A binder for this site on a response regulator receiver domain-containing protein from Novosphingobium faces a mixed chemical problem. A helix on the target exposes aliphatic and aromatic side chains beside amide and acidic ones, with a strand and loops alongside. The binder must cover the greasy surface without burying polar groups that have no partner.

Target sequence: MQFWAFVSSVPAILVVDDEVLIAWNLAMDLESMGAEVIGPFHSLDDALAGVADVTPTLAVLDINLHDRKVWPLAEVLSERGVPMLFVSADIDHGHIAARFPSARKVQKPISAAELKRHVSEMTASTLG

Starting binder: MSARRRRKRRLYRRMIESLREVYPSVRDNPEKFALFVEQLARFRALVDEDGFRDDESEEVFRLV

In silico complex, binder last:
Amino acid sequence: MQFWAFVSSVPAILVVDDEVLIAWNLAMDLESMGAEVIGPFHSLDDALAGVADVTPTLAVLDINLHDRKVWPLAEVLSERGVPMLFVSADIDHGHIAARFPSARKVQKPISAAELKRHVSEMTASTLG
Amino acid sequence: MSARRRRKRRLYRRMIESLREVYPSVRDNPEKFALFVEQLARFRALVDEDGFRDDESEEVFRLV
């Protein structure tokens, strides 16, 4: 019997950012923390396809994905109870507060230390 | 090969493709190229640790 098949303490973290090097840097930071990365995805459509059959433990989401907003994905994740961290160059996002009140938001750029702090807190809250 | 190992291999393939795609846009910008070199070094360590080193990863590693 493979004991590890029944225990998963490793978070599976969705990463979506249309800036490829930023997305990759986030993915590598999360891998260094011991997390599994879903993605990184660089477009809304790829991200939606990527979570069709997989529910992440939490998500790190850019708001602007080329010409589109991340909102359709955020709605799907919110409905599934997935905690979200929004990362944005634009600090005025009343929509997040109204629609996703539990979501965290951070202004770009996000440091590795900030990312680790948010992920650690979100993972602890997920257990509660 | 396990399902978990297959998923990690696919992730590394996507990262290789992404690095190859962005290389032309960063190679002539010293600040962006320095970041690319750092990211490639981190990626190399992951590939070696997990045993996924192959011709495609070697081609990307040769960009620097």

The starting design uses two helices. From the first, Met15 and Val22 rest on the target's Trp24 and Val20, while Arg14 and Ser18 make hydrogen bonds. From the second, Gln39, Arg42 and Phe43 meet the target's helix. All structures and outcomes here are computed predictions, and real binding may differ.

## Step 1: Arg42His

Arg42His is predicted to leave the complex about as stable as before. Arginine hydrogen-bonds to the target's Asn25, lies against Met28 and forms a salt bridge with Asp29, whereas histidine only grazes Asn25. The contacts do not explain why this loss costs so little. The starting design remains the running best.

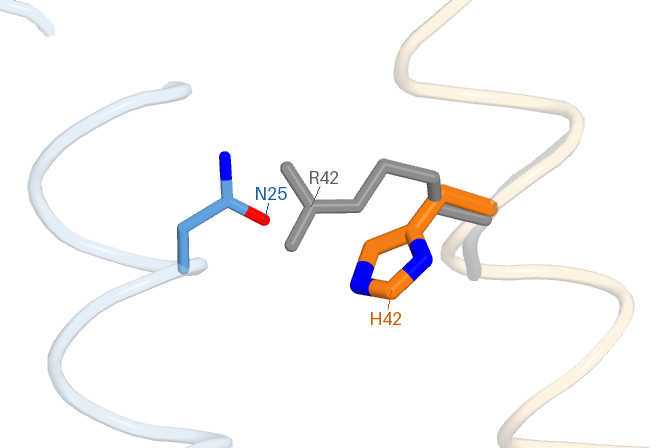
Arg42His near the target's Asn25, with the old side chain in gray, the new one in orange and target residues in blue. Dashes in these pictures mark polar contacts in a single prediction; a bond that most other predictions lack is treated as absent in the text.

## Step 2: Arg4His

Arg4His is expected to have little effect on affinity and is not kept. Neither side chain, near the start of the first helix, holds a lasting contact with the target. Elsewhere, the binder's Leu35 settles against the target's Leu21, without evident benefit.

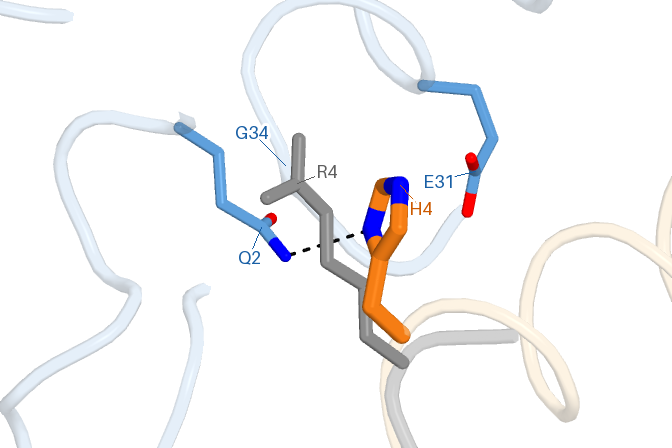
Arg4His with the target's Gln2, Glu31 and Gly34.

## Step 3: Ser18His

Ser18His is predicted to destabilize the complex. Serine hydrogen-bonds to the target's His42, but the histidine variant cannot be placed reliably on the target. A ring may be too bulky here, so serine stays.

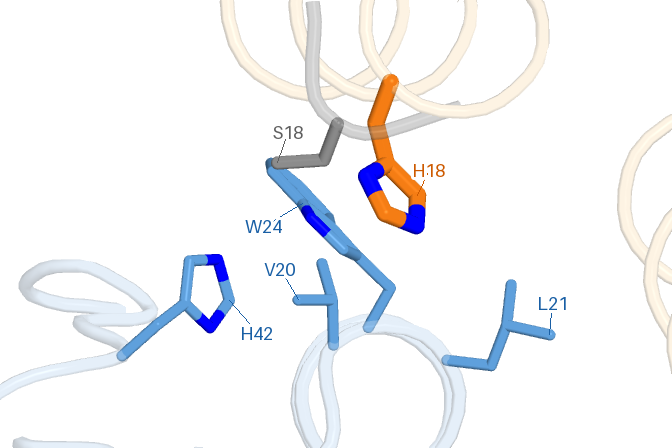
Ser18His with the target's Val20, Leu21, Trp24 and His42.

## Step 4: Leu19Gln

With Leu19Gln, the design is expected to be a weaker binder, and the change is dropped. Leucine only brushes the target's Leu21, yet the variant's binding position is uncertain. Leucine may help hold the binder's helices together, a job poorly suited to a polar amide.

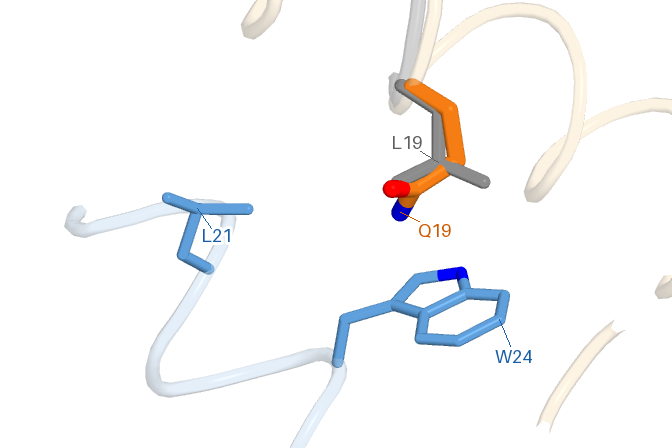
Leu19Gln, laid onto the earlier pose, with the target's Leu21 and Trp24.

## Step 5: Ser18Asp

Ser18Asp is expected to enhance affinity. Aspartate preserves the hydrogen bond to the target's His42 and also hydrogen-bonds to and rests against Trp24. Its compact carboxylate seems well suited to accepting hydrogen bonds from the NH groups of these rings. This variant becomes the running best.

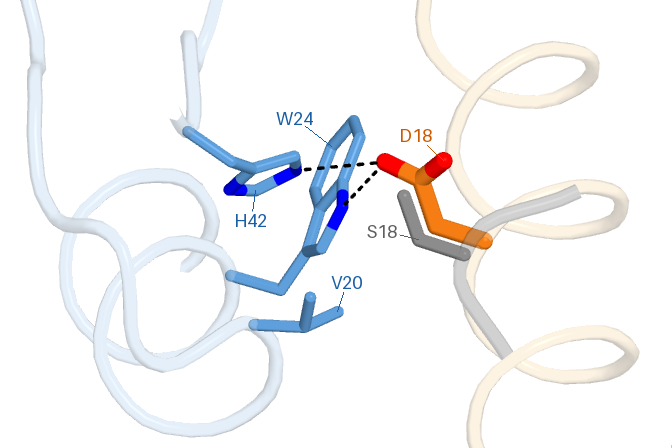
Ser18Asp with the target's Val20, Trp24 and His42.

## Step 6: Arg14Asn

Arg14Asn leaves predicted affinity essentially unchanged. Both side chains lie against the target's Trp24, but the shorter asparagine loses the hydrogen bond to the backbone of Gly39. That bond appears dispensable, though arginine is retained.

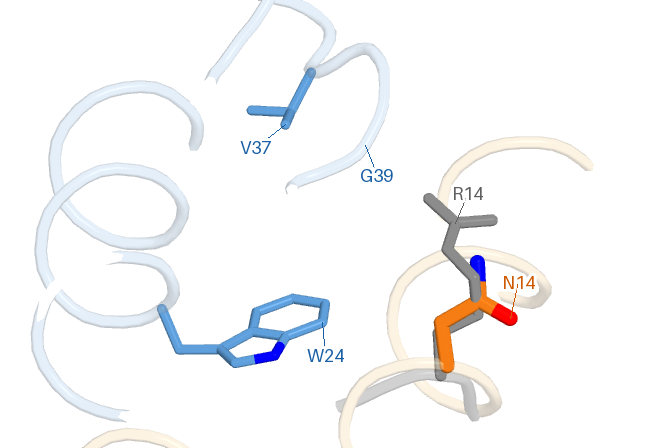
Arg14Asn with the target's Trp24, Val37 and Gly39.

## Step 7: Arg7Met

The Arg7Met variant is expected to bind about as well as the running best and is set aside. Arginine lies along the target's Glu36 and forms a salt bridge with it, while methionine makes only glancing contact. Exposed salt bridges compete with water, which may explain why a neutral residue suffices.

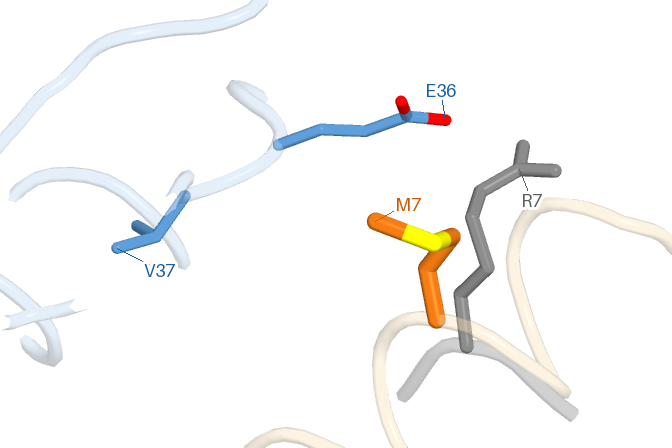
Arg7Met with the target's Glu36 and Val37.

## Step 8: Arg4Ile

Arg4Ile is predicted to make little difference to the complex. In the running best, Arg4 hydrogen-bonds to the backbone of the target's Gly34. Isoleucine finds no regular partner, and the binder's Leu11 loses contact with the target's Val37. Neither interaction seems essential, and the change is not adopted.

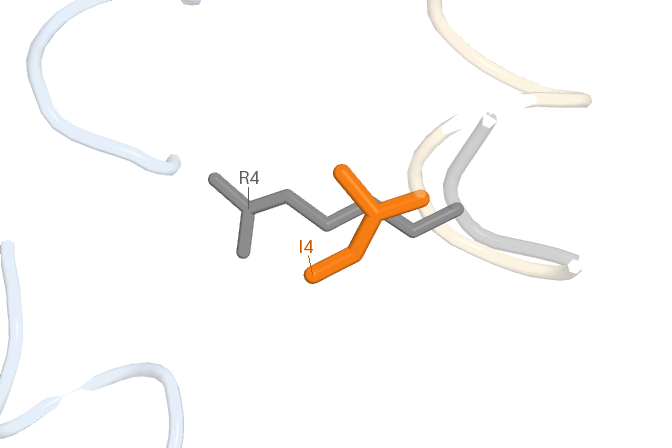
Arg4Ile, with no target residue close enough to be drawn.

## Step 9: Gln39Lys

Gln39Lys is expected to reduce affinity. Glutamine rests against the target's Leu21 and Met28 and hydrogen-bonds to the Leu21 backbone. Lysine trades all this for contact and a hydrogen bond with Asn25. Giving up nonpolar contact and bringing a charge near this greasy surface probably costs more than the new bond returns, and the change is discarded.

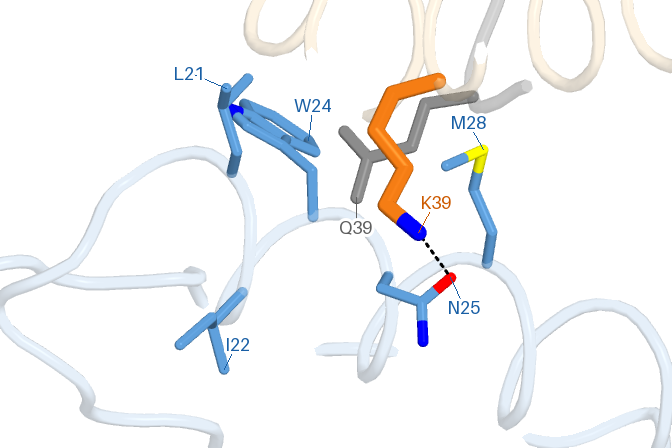
Gln39Lys with the target's Leu21, Asn25 and Met28.

## Step 10: Met15Ser

Met15Ser is predicted to destabilize the complex greatly. Methionine spans the target's Trp24 and Met28, whereas serine reaches only Trp24. The binder's Gln39 also loses its hydrogen bond to the target's Leu21. A small polar residue likely leaves a gap in the nonpolar center of the interface, so methionine stays.

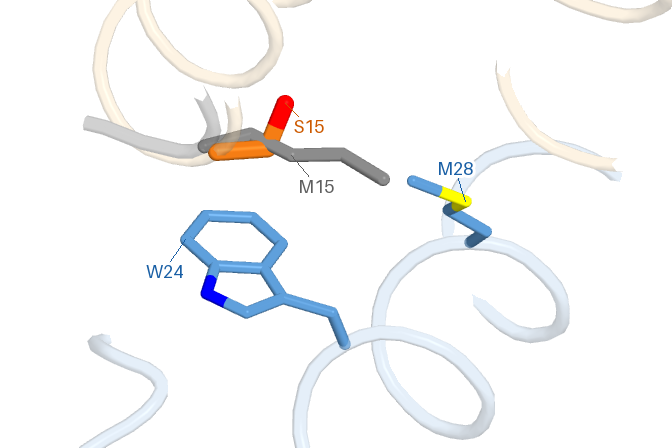
Met15Ser with the target's Trp24 and Met28.

## Step 11: Lys8Tyr

Lys8Tyr gives what is expected to be a weaker binder and is not kept. Lysine lies against the target's Glu31 in a salt bridge, but tyrosine scarcely reaches it. The binder's Asp18 gains contact with the target's Val20, while Leu11 leaves the target's Val37 and Gln39 loses its backbone hydrogen bond. The cost could reflect the missing charge, these shifts, or both.

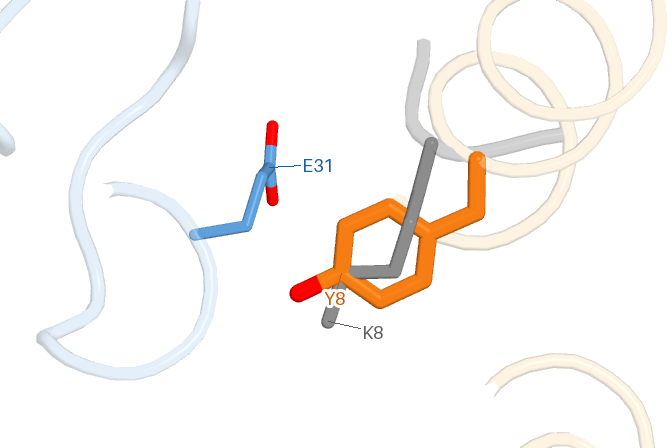
Lys8Tyr with the target's Glu31.

## Step 12: Arg4Glu

Arg4Glu is predicted to stabilize the complex. This is surprising, since glutamate gives up the hydrogen bond to the target's Gly34 and sits near the like charges of Glu31 and Glu36. Elsewhere, the binder's Arg7 gains a salt bridge with the target's Glu31, Leu11 moves from the target's Val37 to Met28, and Gln39 loses its backbone hydrogen bond.

Histidine and isoleucine made little difference here, so simply removing arginine is an unlikely explanation. Glutamate may instead steady the binder's highly basic first helix and help position Arg7. The running best is now Arg4Glu/Ser18Asp.

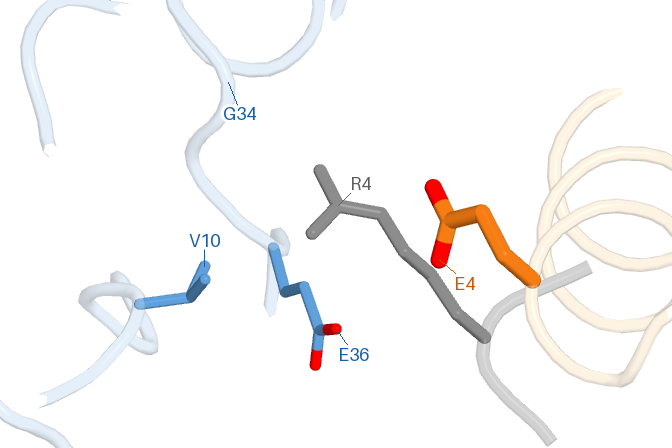
Arg4Glu with the target's Val10, Gly34 and Glu36.

## Step 13: Arg7Glu

Arg7Glu is expected to reduce affinity sharply and is rejected. Arginine's salt bridges with the target's Glu31 and Glu36 vanish, glutamate makes no lasting contact, and the binder's Glu4 also moves away from these acids. Neutral methionine was tolerated, albeit before Glu4 was present, so repulsion is a likelier cause than the lost bridges alone.

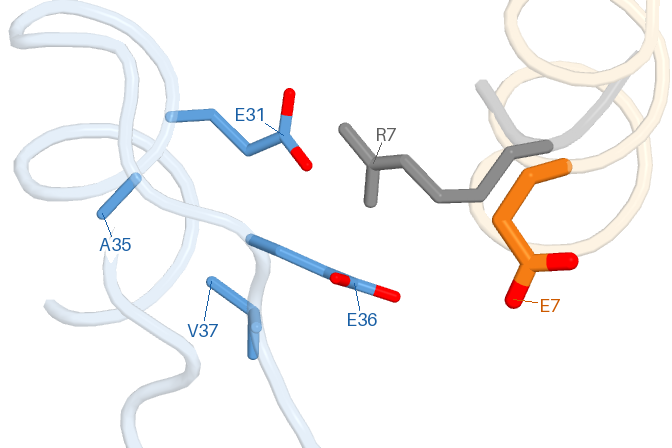
Arg7Glu with the target's Glu31, Ala35, Glu36 and Val37.

## Step 14: Phe36Ile

Phe36Ile is predicted to destabilize the complex severely, although both side chains, on the second helix, touch the target's Leu21. The first helix's contacts shift: Lys8 and Leu11 meet the target's Glu31 and Val37, Arg7 loses its bridge to the target's Glu36, and Glu4 leaves the acidic patch. The contacts hardly explain so large an effect, but the ring may support the arrangement of the binder's helices. Phenylalanine is retained.

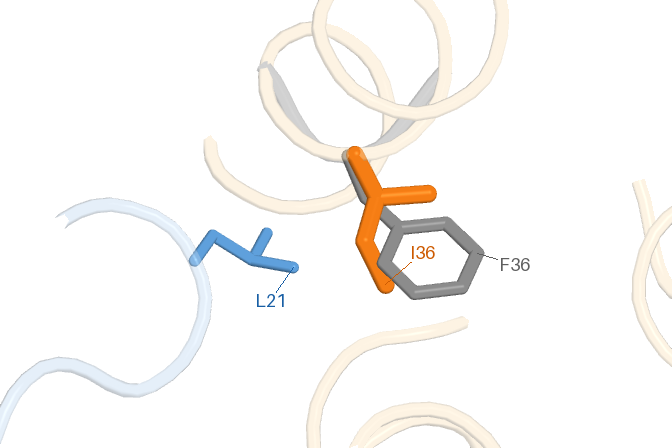
Phe36Ile with the target's Leu21.

## Step 15: Met15Glu

The Met15Glu variant is expected to be a much weaker binder and is discarded. Methionine covers the target's Trp24 and Met28, while with glutamate no dependable binding arrangement emerges. Burying a carboxylate there would be costly. Together with the serine result, this suggests a need for nonpolar bulk.

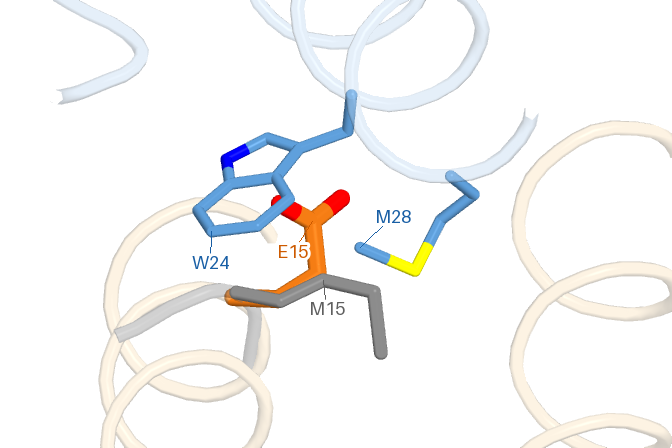
Met15Glu, laid onto the earlier pose, with the target's Trp24 and Met28.

## Step 16: Gln39Val

Gln39Val is expected to enhance affinity greatly. Glutamine, its backbone hydrogen bond already gone, simply rests against the target's Leu21, and valine does the same. The binder's Asp18 gains contact with the target's Val20, while Leu11 loses the target's Met28. Valine probably covers Leu21 without the cost of stripping water from an amide, which also fits the poor result with lysine. The change joins the running best.

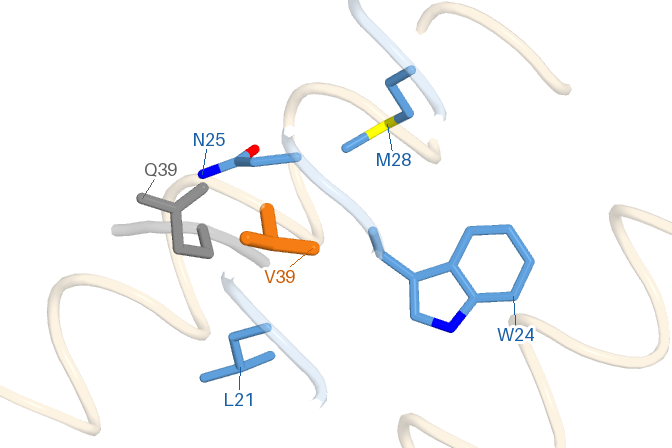
Gln39Val with the target's Leu21, Trp24, Asn25 and Met28.

## Step 17: Asp18Trp

A large loss of affinity is predicted for Asp18Trp. Tryptophan touches the target's Val20, Trp24 and His42 but lacks aspartate's hydrogen bonds to Trp24 and His42. The binder's Val22 loses the target's Val20, and Glu4 and Arg7 draw away from the target's Glu31. As with histidine, a ring seems to crowd a site suited to a small polar group. Aspartate stays.

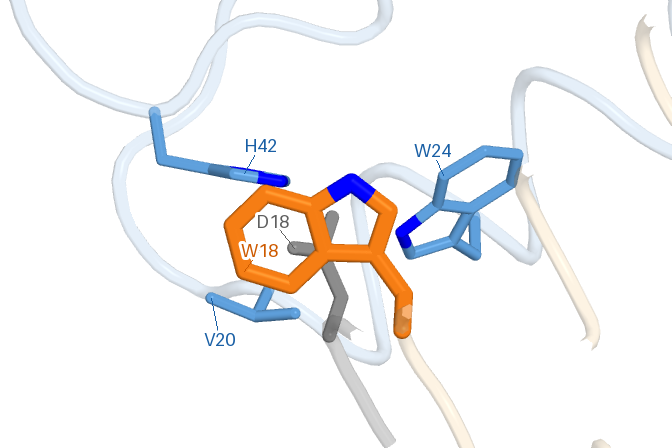
Asp18Trp with the target's Val20, Trp24 and His42.

## Step 18: Phe43Leu

Phe43Leu is expected to leave affinity about the same and is not carried forward. Either side chain only skims the target's Met28, although the binder's Val39 gains contact with that residue in the variant. An aromatic ring appears unnecessary here.

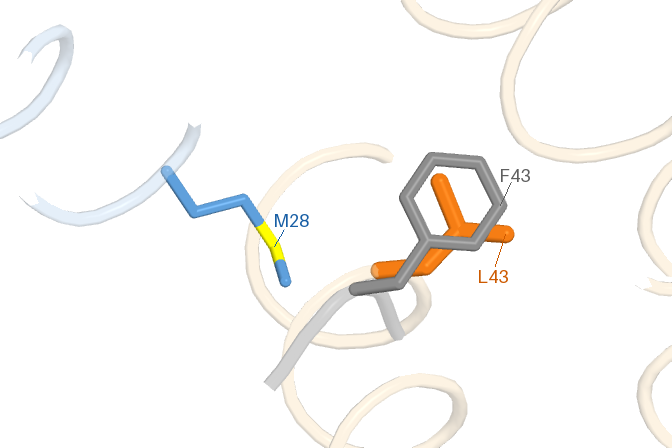
Phe43Leu with the target's Met28.

## What the target wants

The best design overall is Arg4Glu/Ser18Asp/Gln39Val. It is expected to be a much stronger binder than the starting design, and its interface is predicted with confidence.

Final binder: MSAERRRKRRLYRRMIEDLREVYPSVRDNPEKFALFVEVLARFRALVDEDGFRDDESEEVFRLV

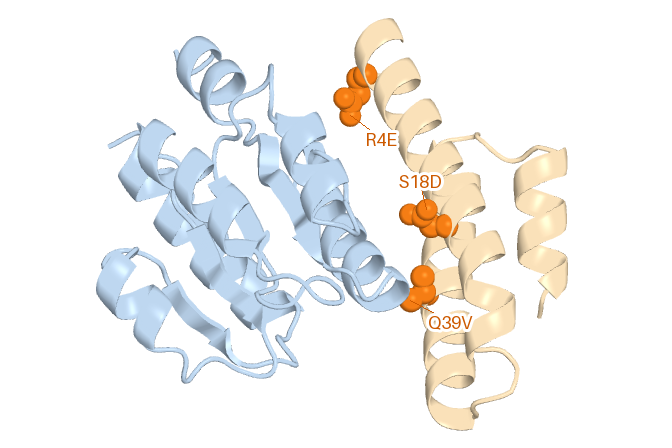
The final complex, with the target in pale blue, the binder in pale orange and the changed side chains Glu4, Asp18 and Val39 as orange spheres.

The predictions favor nonpolar cover for the target's helix. On the binder, Met15 should span the target's Trp24 and Met28, while Phe36 and a compact, nonpolar Val39 meet its Leu21. The binder's Leu11, Val22, Leu35 and Leu46 extend this cover, though none was varied. Beside it, binder position 18 favors a small hydrogen-bond acceptor, best aspartate, facing the target's Trp24 and His42.

Near the target's Glu31 and Glu36, the predictions favor lysine at binder position 8, a basic or neutral residue at 7, and glutamate at 4, whose benefit is probably indirect. Binder positions 14, 42 and 43 tolerate the substitutions tried. The changes to avoid are small polar or acidic residues at 15, bulky rings at 18, glutamine at 19, isoleucine at 36, lysine at 39, tyrosine at 8 and an acid at 7.